The target is the RNA polymerase sigma factor YlaC from Planctomycetia.

Target sequence: MQTKPEGTSWVDWLDADHPEREQAVEELRAYLVRGLKAALASKGATAEFCEDIAQDSIIKILDKKDTFEGRSKFTTWAMSIAIRTGISAFRRRHFKDVSLDAVTEDGLKFDPADLTQGSPEDGLDREAILQKLQELIENELTEKQRTVVRALLGGMPVEEIASRTDSNRNAVYKLFHDARQRLKKGFLSANFSESDLMHAISS

Starting minibinder: NELEEFLEAFRDLFEEVIDAFDDDDDEEDFTETFNNTQDVAQFLWDAAKDDVGDDDDDEDEEVLGELFILIQLFLVYILIF

Modelled complex:
């Protein structure tokens, strides 16, 4: 829950002429620090790093605030900018401590198979798309392609994948590219189109 | 409901992220952009789960399930198309 009064926009509160602008900036910064710590703690980011990224992100957010359309929480939009900034900076540091098996298990941890929310009538097209992807990854990729795809889906940076598979960055890029082409071919052969996915996302 | 606001924020983020992908990107640029996008998606998922953690509400569970599926479909779209 934000501390600003209901009906007061973040963009208005952050305006250069607003008398409480410095309070708004500080509250945004504190929010970003908390989110960055949450997002990057499992990847080894320090609190000092997260505070540095939050400060850099404030500059970007203030530059872009007039592009915010108000259809979502401003703080969610702002956090997306901060996370992208932090991840880019953090990846210039190498991840040496994380095992490949652990990263491939660290993807999205939510298991929809146990939820009643996935009933066939309510999510048929959506669940069919996801099931097809899993089938294609299991059945249509080479073993090396599957390893790279799963590591990337688990969030492992390319340099770390290359290091752990005794290869190089270009080999990882090529394996991922070739895997994507196989997955795309499989989707199209099963009559899933780009518009089908867009409809499932938009509905 | 606060989870419905996460759904709207995700849809807005989806549009911004789609614009970051360029059909002319080489294999390196695409892979790095995809990896960044995955980390943002994970953050949104974790934040939404934190918002639900204090409630045992059937409506929250339904919306959280929908957010998970939308995130997965978004990643499939980026991966494939």
């Amino acid at each position: 829950m934000q501390t600003k009064p209901e009906g007061t926009s973040w963009v208005d509160w952050l305006d250069a002429d607003h008398p409480e602008r410095e309070q708004a900036v500080e509250e945004l910064r504190a929010y970003l620090v908390r989110g960055l710590k949450a997002a990057l703690a499992s990847k080894g980011a320090t609190a000092e790093f997260c505070e540095d990224i939050a400060q850099d992100s404030i500059i970007k957010i203030l530059d872009k605030k007039d592009t915010f359309e108000g259809r979502s929480k401003f703080t969610t939009w702002a956090m997306s900018i901060a996370i992208r900034t932090g991840i880019s900076a953090f990846r210039r540091r190498h991840f040496k401590d994380v095992s490949l098996d652990a990263v491939t298990e660290d993807g999205l941890k939510f298991d929809p198979a146990d939820l009643t929310q996935g009933s066939p009538e309510d999510g048929l097209d959506r669940e069919a798309i996801l099931q097809k992807l899993q089938e294609l990854i299991e059945n249509e990729l080479t073993e090396k392609q599957r390893t790279v795809v799963r590591a990337l889906l688990g969030g492992m940076p390319v340099e770390e994948i290359a290091s752990r598979t005794d290869s190089n960055r270009n080999a990882v890029y090529k394996l991922f590219h070739d895997a994507r082409q196989r997955l795309k071919k499989g989707f199209l052969s099963a009559n899933f189109s780009e518009s089908d996915l867009m409809h499932a996302i938009s509905s | 409901n606060e989870l419905e606001e996460f759904l709207e924020a995700f849809r807005d983020l989806f549009e911004e992220v789609i614009d970051a992908f360029d059909d002319d990107d080489d294999e390196e640029d695409f892979t790095e952009t995809f990896n960044n996008t995955q980390d943002v998606a994970q953050f949104l998922w974790d934040a939404a789960k934190d918002d639900v953690g204090d409630d045992d509400d059937d409506e929250d569970e339904e919306v959280l399930g929908e957010l998970f599926i939308l995130i997965q479909l978004f990643l499939v779209y980026i991966l494939i198309f």

Every structure and outcome here comes from computer prediction, and nothing has been measured in the lab.

## Step 1: Positions 62 and 80

Glu62Lys/Ile80Leu is predicted to bind more tightly and becomes the current lead. Near the end of the binder's third helix, Ile80 rests against target Leu183 and Lys184. Leucine keeps both and adds Phe187, perhaps because its branch lies farther from the backbone. Position 62 makes no lasting contact in either form, so Leu80 is the likelier contributor.

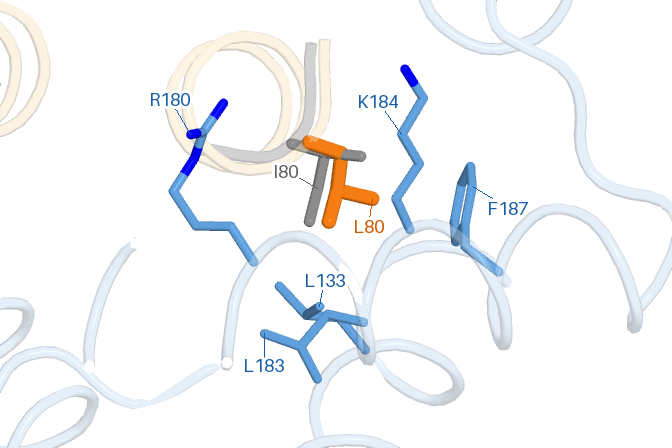
Ile80Leu near target Leu183, Lys184 and Phe187, with the old side chain gray, the new one orange and target residues blue. Only one of the repeated predictions is pictured each time, with dashes for its possible hydrogen bonds; the description keeps to bonds found in a majority of the models.

## Step 2: Positions 21, 69 and 70

The calculation favors Phe21Val/Ile69Thr/Leu70Lys, and all three changes carry forward. Position 21 stays off the interface, and Thr69 lies against target Arg126 as isoleucine did. Leu70 packs against target Ile201, whereas lysine hydrogen-bonds to the backbone of Ile201 and Ser203. A long hydrogen-bond donor may suit this end of the target chain.

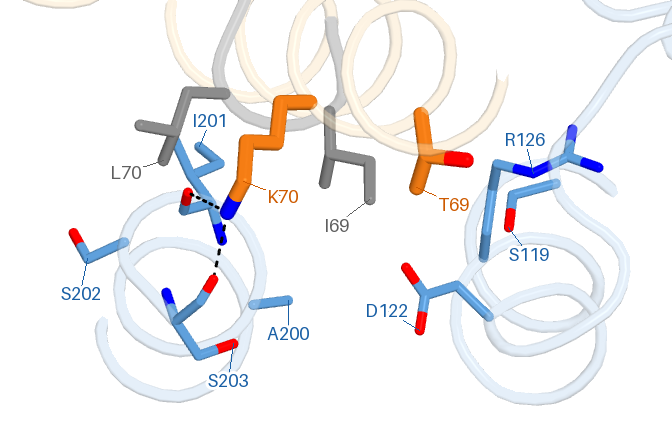
Ile69Thr and Leu70Lys beside target Arg126, Ile201 and Ser203.

## Step 3: Positions 30, 38 and 43

Phe30Tyr/Gln38Ile/Phe43Asp is computed to be highly unfavorable and is dropped. The variant has no reliable placement, so the only clues come from the current lead's second helix. There Phe30 meets target Phe176 and Arg180, Gln38 hydrogen-bonds to the backbone of target Leu152, and Phe43 touches target Ile87. Isoleucine's side chain cannot make that bond, and aspartate puts charge against a hydrophobic surface. Either could be costly.

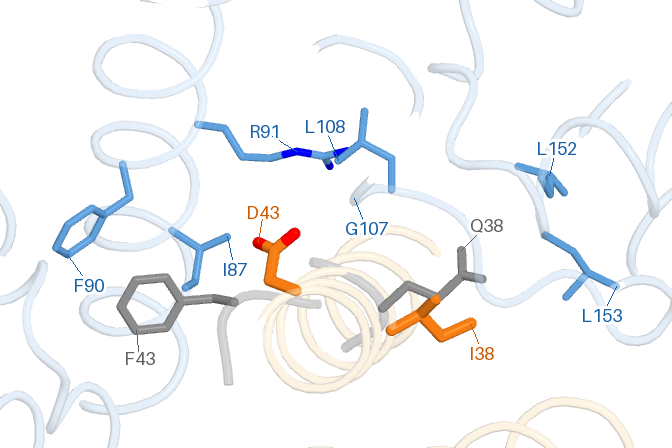
Phe43Asp and Gln38Ile overlaid on the earlier pose, near target Ile87, Leu152 and Leu153.

## Step 4: Positions 65 and 74

Gly65Arg/Phe74Leu is superior by the score and takes over as the current lead. Gly65 has no steady partner, but arginine reaches target Asp114 and should also stabilize the third helix better than glycine. Position 74 only grazes target Ile201 either way. Farther off, binder Glu27 gains a hydrogen bond to target His177 and a salt bridge to Arg180, so the benefit may be partly indirect.

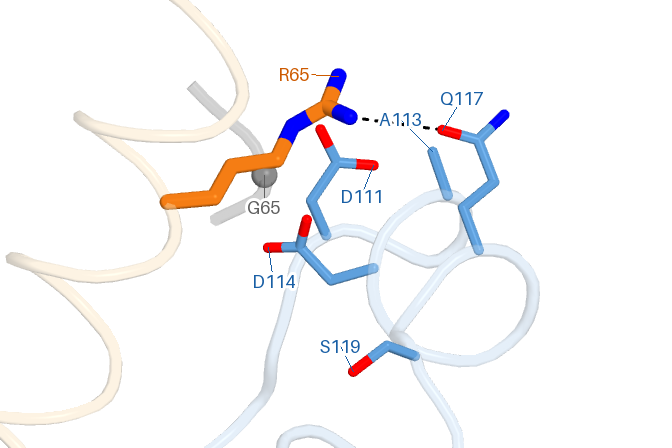
Gly65Arg near target Asp111, Asp114 and Gln117.

## Step 5: Positions 28 and 31

Glu28Lys/Thr31Phe leaves predicted binding about the same and is not kept. Lys28 still lies on target Tyr173 but gives up glutamate's salt bridge to Arg169. Phe31 adds target Leu152 to threonine's partners, Val158, Tyr173 and Phe176, while binder Phe30 loses Phe176. The effects may cancel, or each may be small.

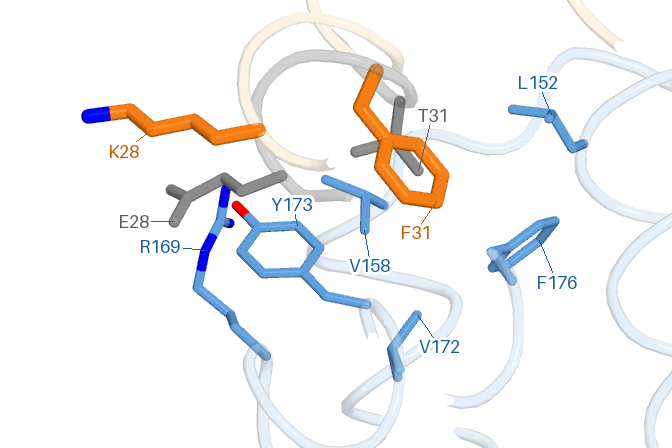
Thr31Phe and Glu28Lys beside target Leu152, Arg169, Tyr173 and Phe176.

## Step 6: Positions 38 and 72

Gln38Met/Gln72Leu is predicted to bind much more weakly, so the current lead stands. Methionine replaces glutamine's hydrogen bond to the backbone of target Leu153 with simple packing. Leu72 keeps target Leu130 and adds Arg126, while binder Glu27 loses its bonds to His177 and Arg180. As in step 3, a nonpolar residue at 38 may leave the target's backbone unsatisfied.

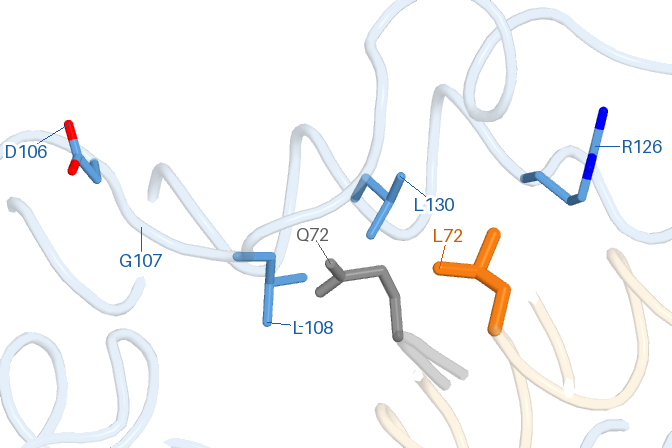
Gln72Leu near target Leu108, Arg126 and Leu130.

## Step 7: Positions 36 and 39

Asn36Glu/Asp39Gly is disfavored by the calculation and set aside. Glu36 keeps asparagine's hydrogen bond to target Ser88 but leaves Arg84. Glycine gives up Asp39's salt bridge to target Arg91 and most of its packing on Ile87, and it may loosen the second helix. The binder also shifts, losing first-helix contacts with target Ser72, Met198 and Ile201.

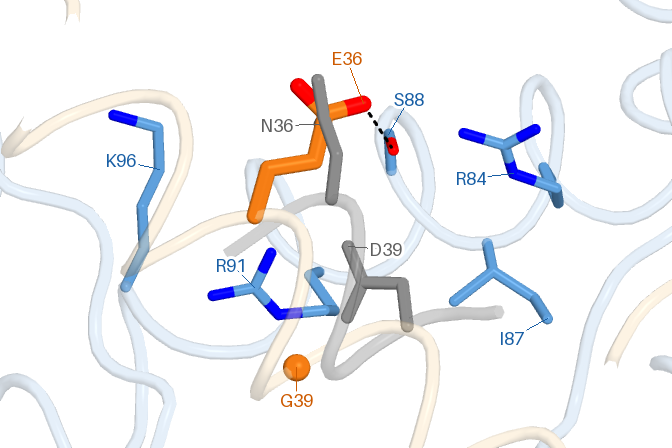
Asp39Gly and Asn36Glu beside target Arg84, Ile87, Ser88 and Arg91.

## Step 8: Positions 65 and 80

Arg65Glu/Leu80Phe is far inferior by the score and goes no further. No dependable binding arrangement emerges. Glutamate would put a negative charge where arginine meets target Asp114, and a rigid ring may crowd the space that Leu80 fills against target Leu183 and Phe187.

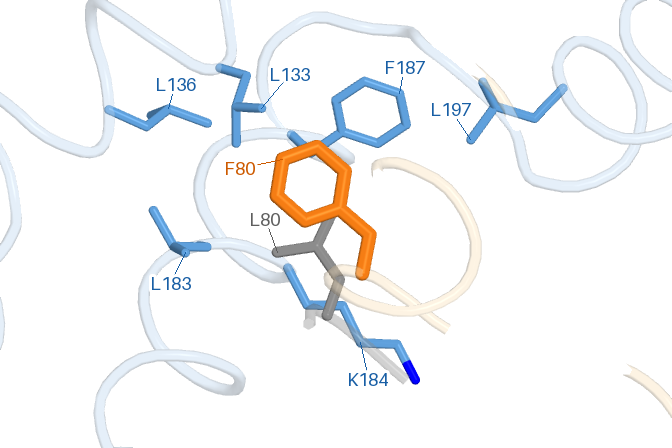
Leu80Phe among target Leu133, Leu183 and Phe187.

## Step 9: Positions 28 and 76

Glu28Lys/Val76Ala is computed to be favorable and becomes the current lead. Lys28 again keeps target Tyr173 and loses Arg169. Val76 presses on target Leu133 and Leu197, which alanine only brushes, and binder Leu80 now reaches Leu133. A smaller side chain may let the third helix settle more comfortably. Step 5 showed no gain with Lys28, which points toward Ala76, although neither change is tested alone.

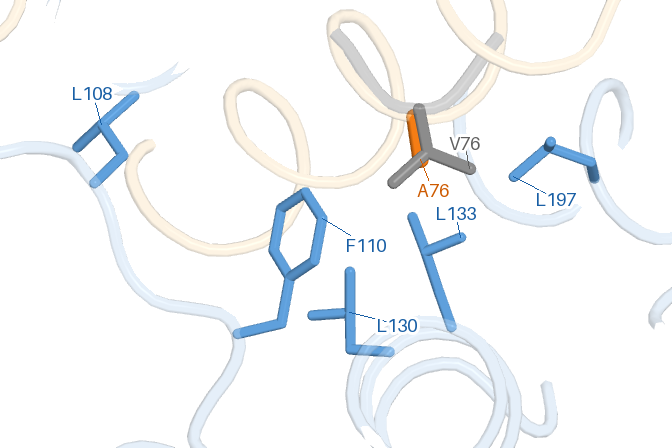
Val76Ala near target Phe110, Leu133 and Leu197.

## Step 10: Positions 35, 77 and 80

The calculation strongly disfavors Asn35Asp/Tyr77Phe/Leu80Tyr, and it is discarded. The binder's position becomes uncertain. In the current lead, Asn35 is peripheral, while Tyr77 hydrogen-bonds to target Glu194 and lies across Leu197, Met198 and Ile201. Phenylalanine lacks the hydroxyl for that bond, and tyrosine at 80 may be too large and polar for leucine's hydrophobic site.

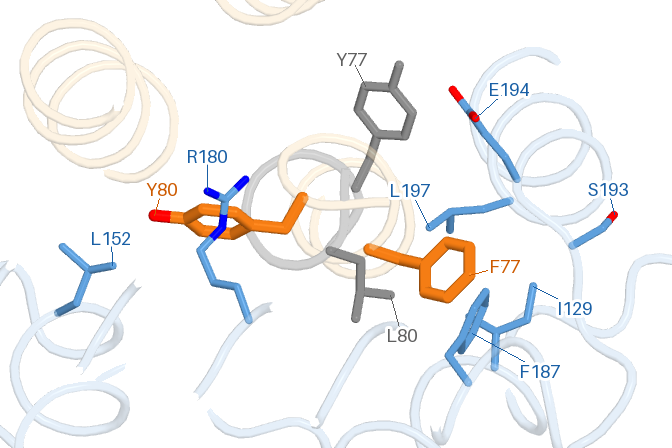
Leu80Tyr and Tyr77Phe overlaid on the earlier pose, near target Phe187, Glu194 and Leu197.

## Step 11: Positions 73 and 80

With Leu73Tyr/Leu80Trp, predicted binding is far weaker, and neither change is kept. The calculation cannot settle on a complex. Leu73 is enclosed by target Arg126, Ile129, Leu130, Leu197, Ala200 and Ile201, probably leaving little room for a ring. Every aromatic tried at 80 so far accompanies a large loss, which suggests a size limit there too.

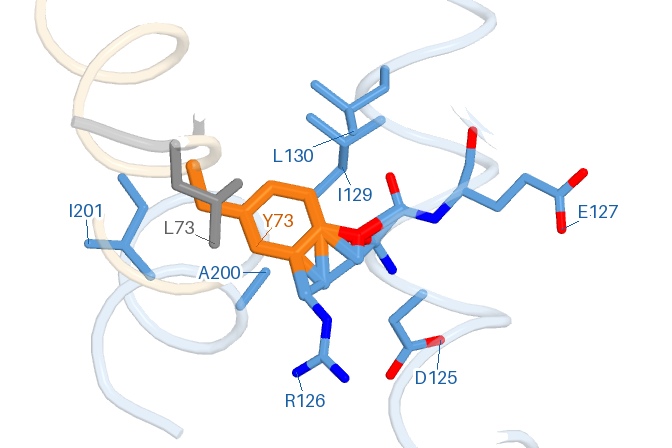
Leu73Tyr among target Arg126, Ile129, Leu130 and Ile201.

## Step 12: Positions 13 and 73

Leu13Gln/Leu73Met is computed to be very unfavorable and is dropped. Gln13 gains a hydrogen bond to target Arg84, which leucine only skims. Met73 keeps most of leucine's partners but loses target Leu197, and binder Phe10 and Phe14 lose Ile201 and Met198, respectively. Methionine may fit less well, or a polar residue at 13 may unsettle the first helix.

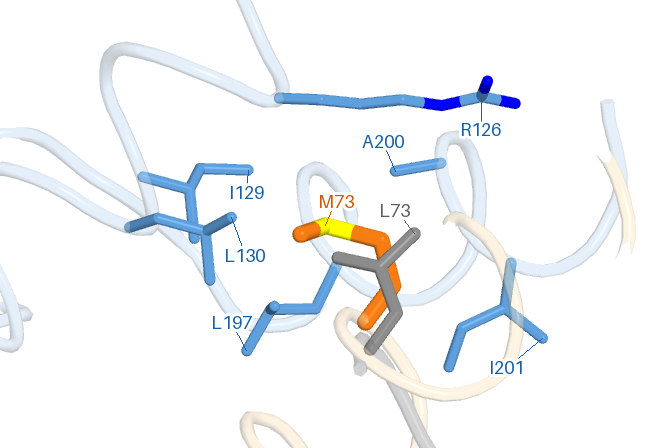
Leu73Met among target Ile129, Leu130, Leu197 and Ile201.

## Step 13: Positions 43 and 69

Phe43Val/Thr69Phe is roughly level by the score, leaving the current lead in place. Valine keeps target Ala39 and Ile83 but no longer reaches Met79. Phe69 adds target Leu115 and Leu130 to threonine's contact with Arg126. Both positions appear to tolerate these hydrophobic replacements, though a gain at one could mask a loss at the other.

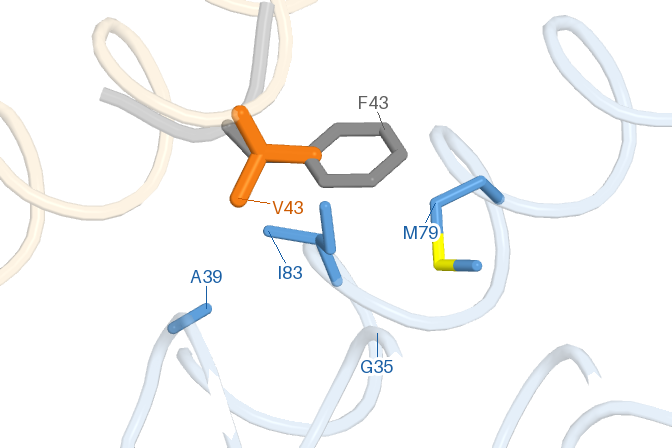
Phe43Val beside target Ala39, Met79 and Ile83.

## Step 14: Positions 27, 43 and 77

Glu27Asp/Phe43Tyr/Tyr77Val is heavily disfavored by the calculation and is not adopted. With no trustworthy placement, the causes are inferred from the current lead. Aspartate may fall short of target Arg180, and Tyr43 would bring a hydroxyl to the nonpolar patch of target Ala39, Met79 and Ile83. Val77 lacks both tyrosine's broad ring and its means of bonding to target Glu194.

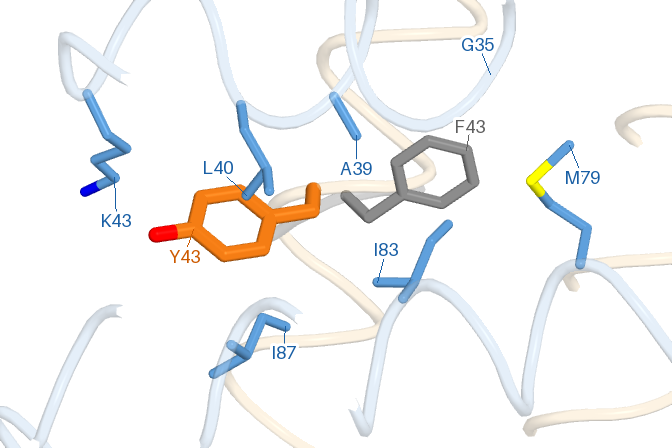
Phe43Tyr near target Ala39, Met79 and Ile83.

## Step 15: Positions 18 and 27

Ile18Trp/Glu27Gln is predicted to bind far more weakly and is left behind. Neutral Gln27 keeps only target Tyr173, losing glutamate's hydrogen bond to His177 and salt bridge to Arg180. Trp18 adds target Ile201 to isoleucine's contact with Met198, but binder Phe14 loses Met198 and Ser202. Both the missing charge and crowding by tryptophan could contribute.

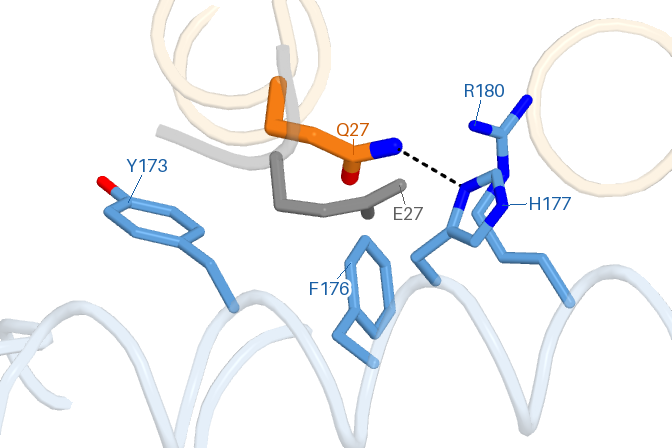
Glu27Gln beside target Tyr173, His177 and Arg180.

## Step 16: Positions 66 and 75

Glu66Ser/Leu75Ile is markedly inferior by the score and is discarded. Serine loses only glutamate's faint contacts with target Arg126 and Ser203, and Ile75 touches target Leu108 as leucine does. These local contacts do not explain so large a drop. Both replacements are poorer helix formers, and the first helix loses bonds to target Ser72 and Lys73, so the cause may lie in the binder's fold.

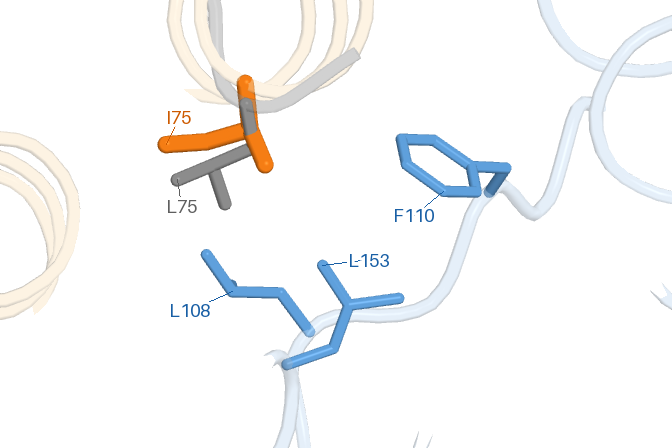
Leu75Ile near target Leu108, Phe110 and Leu153.

## Step 17: Positions 8 and 27

Glu8Ala/Glu27Asp is computed to be unfavorable and is not kept. Alanine loses Glu8's contact with target Ser72. Asp27 still touches target Tyr173 and His177 but forms neither the His177 hydrogen bond nor the Arg180 salt bridge. Together with step 15, this suggests that position 27 needs both glutamate's length and its charge.

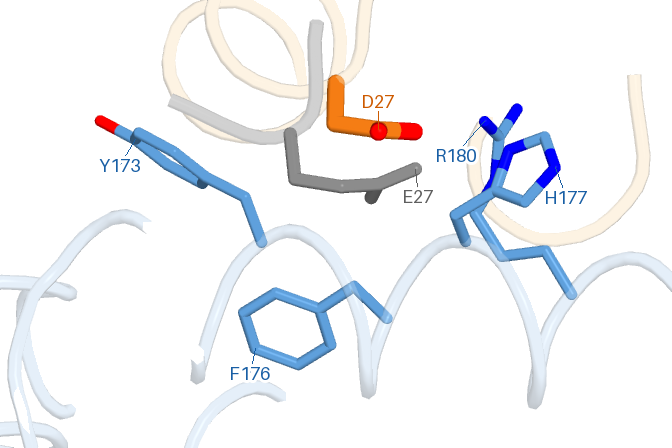
Glu27Asp beside target Tyr173, His177 and Arg180.

## The final design

The best design is the one from step 9, with a confidently modelled interface and much tighter predicted binding than the start. It carries Phe21Val/Glu28Lys/Glu62Lys/Gly65Arg/Ile69Thr/Leu70Lys/Phe74Leu/Val76Ala/Ile80Leu.

Final sequence: NELEEFLEAFRDLFEEVIDAVDDDDDEKDFTETFNNTQDVAQFLWDAAKDDVGDDDDDEDEKVLRELFTKIQLLLAYILLF

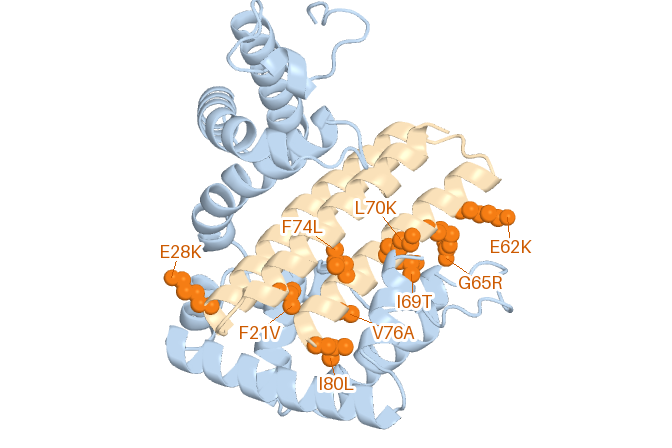
The final complex, with the target pale blue, the binder pale orange and the side chains that differ from the start as orange spheres.

## What this target wants

Because changes always come in groups, the preferences at single positions are inferences. The predictions favor a third helix that fits the target's hydrophobic surface without overfilling it: Leu73 against target Ile129, Leu130 and Ile201, Leu80 against Leu133, Leu183 and Phe187, and a small residue at 76. Binder Tyr77 supplies both packing and a hydrogen bond to target Glu194. Nearby, Arg65 and Lys70 are favored, the lysine bonding to the target's terminal backbone.

On the second helix, the predictions favor Glu27 for target His177 and Arg180, Gln38 for the backbone of Leu152 and Leu153, Asp39 for Arg91, and a nonpolar side chain at 43 against Ala39 and Ile83. The first helix adds packing on target Met198 and Ile201 and polar bonds around Ser72.

The calculations advise against aromatic rings at binder positions 73 and 80, losing the hydroxyl at 77, shortening or neutralizing Glu27, nonpolar residues at 38, glycine at 39 and polar groups at 43.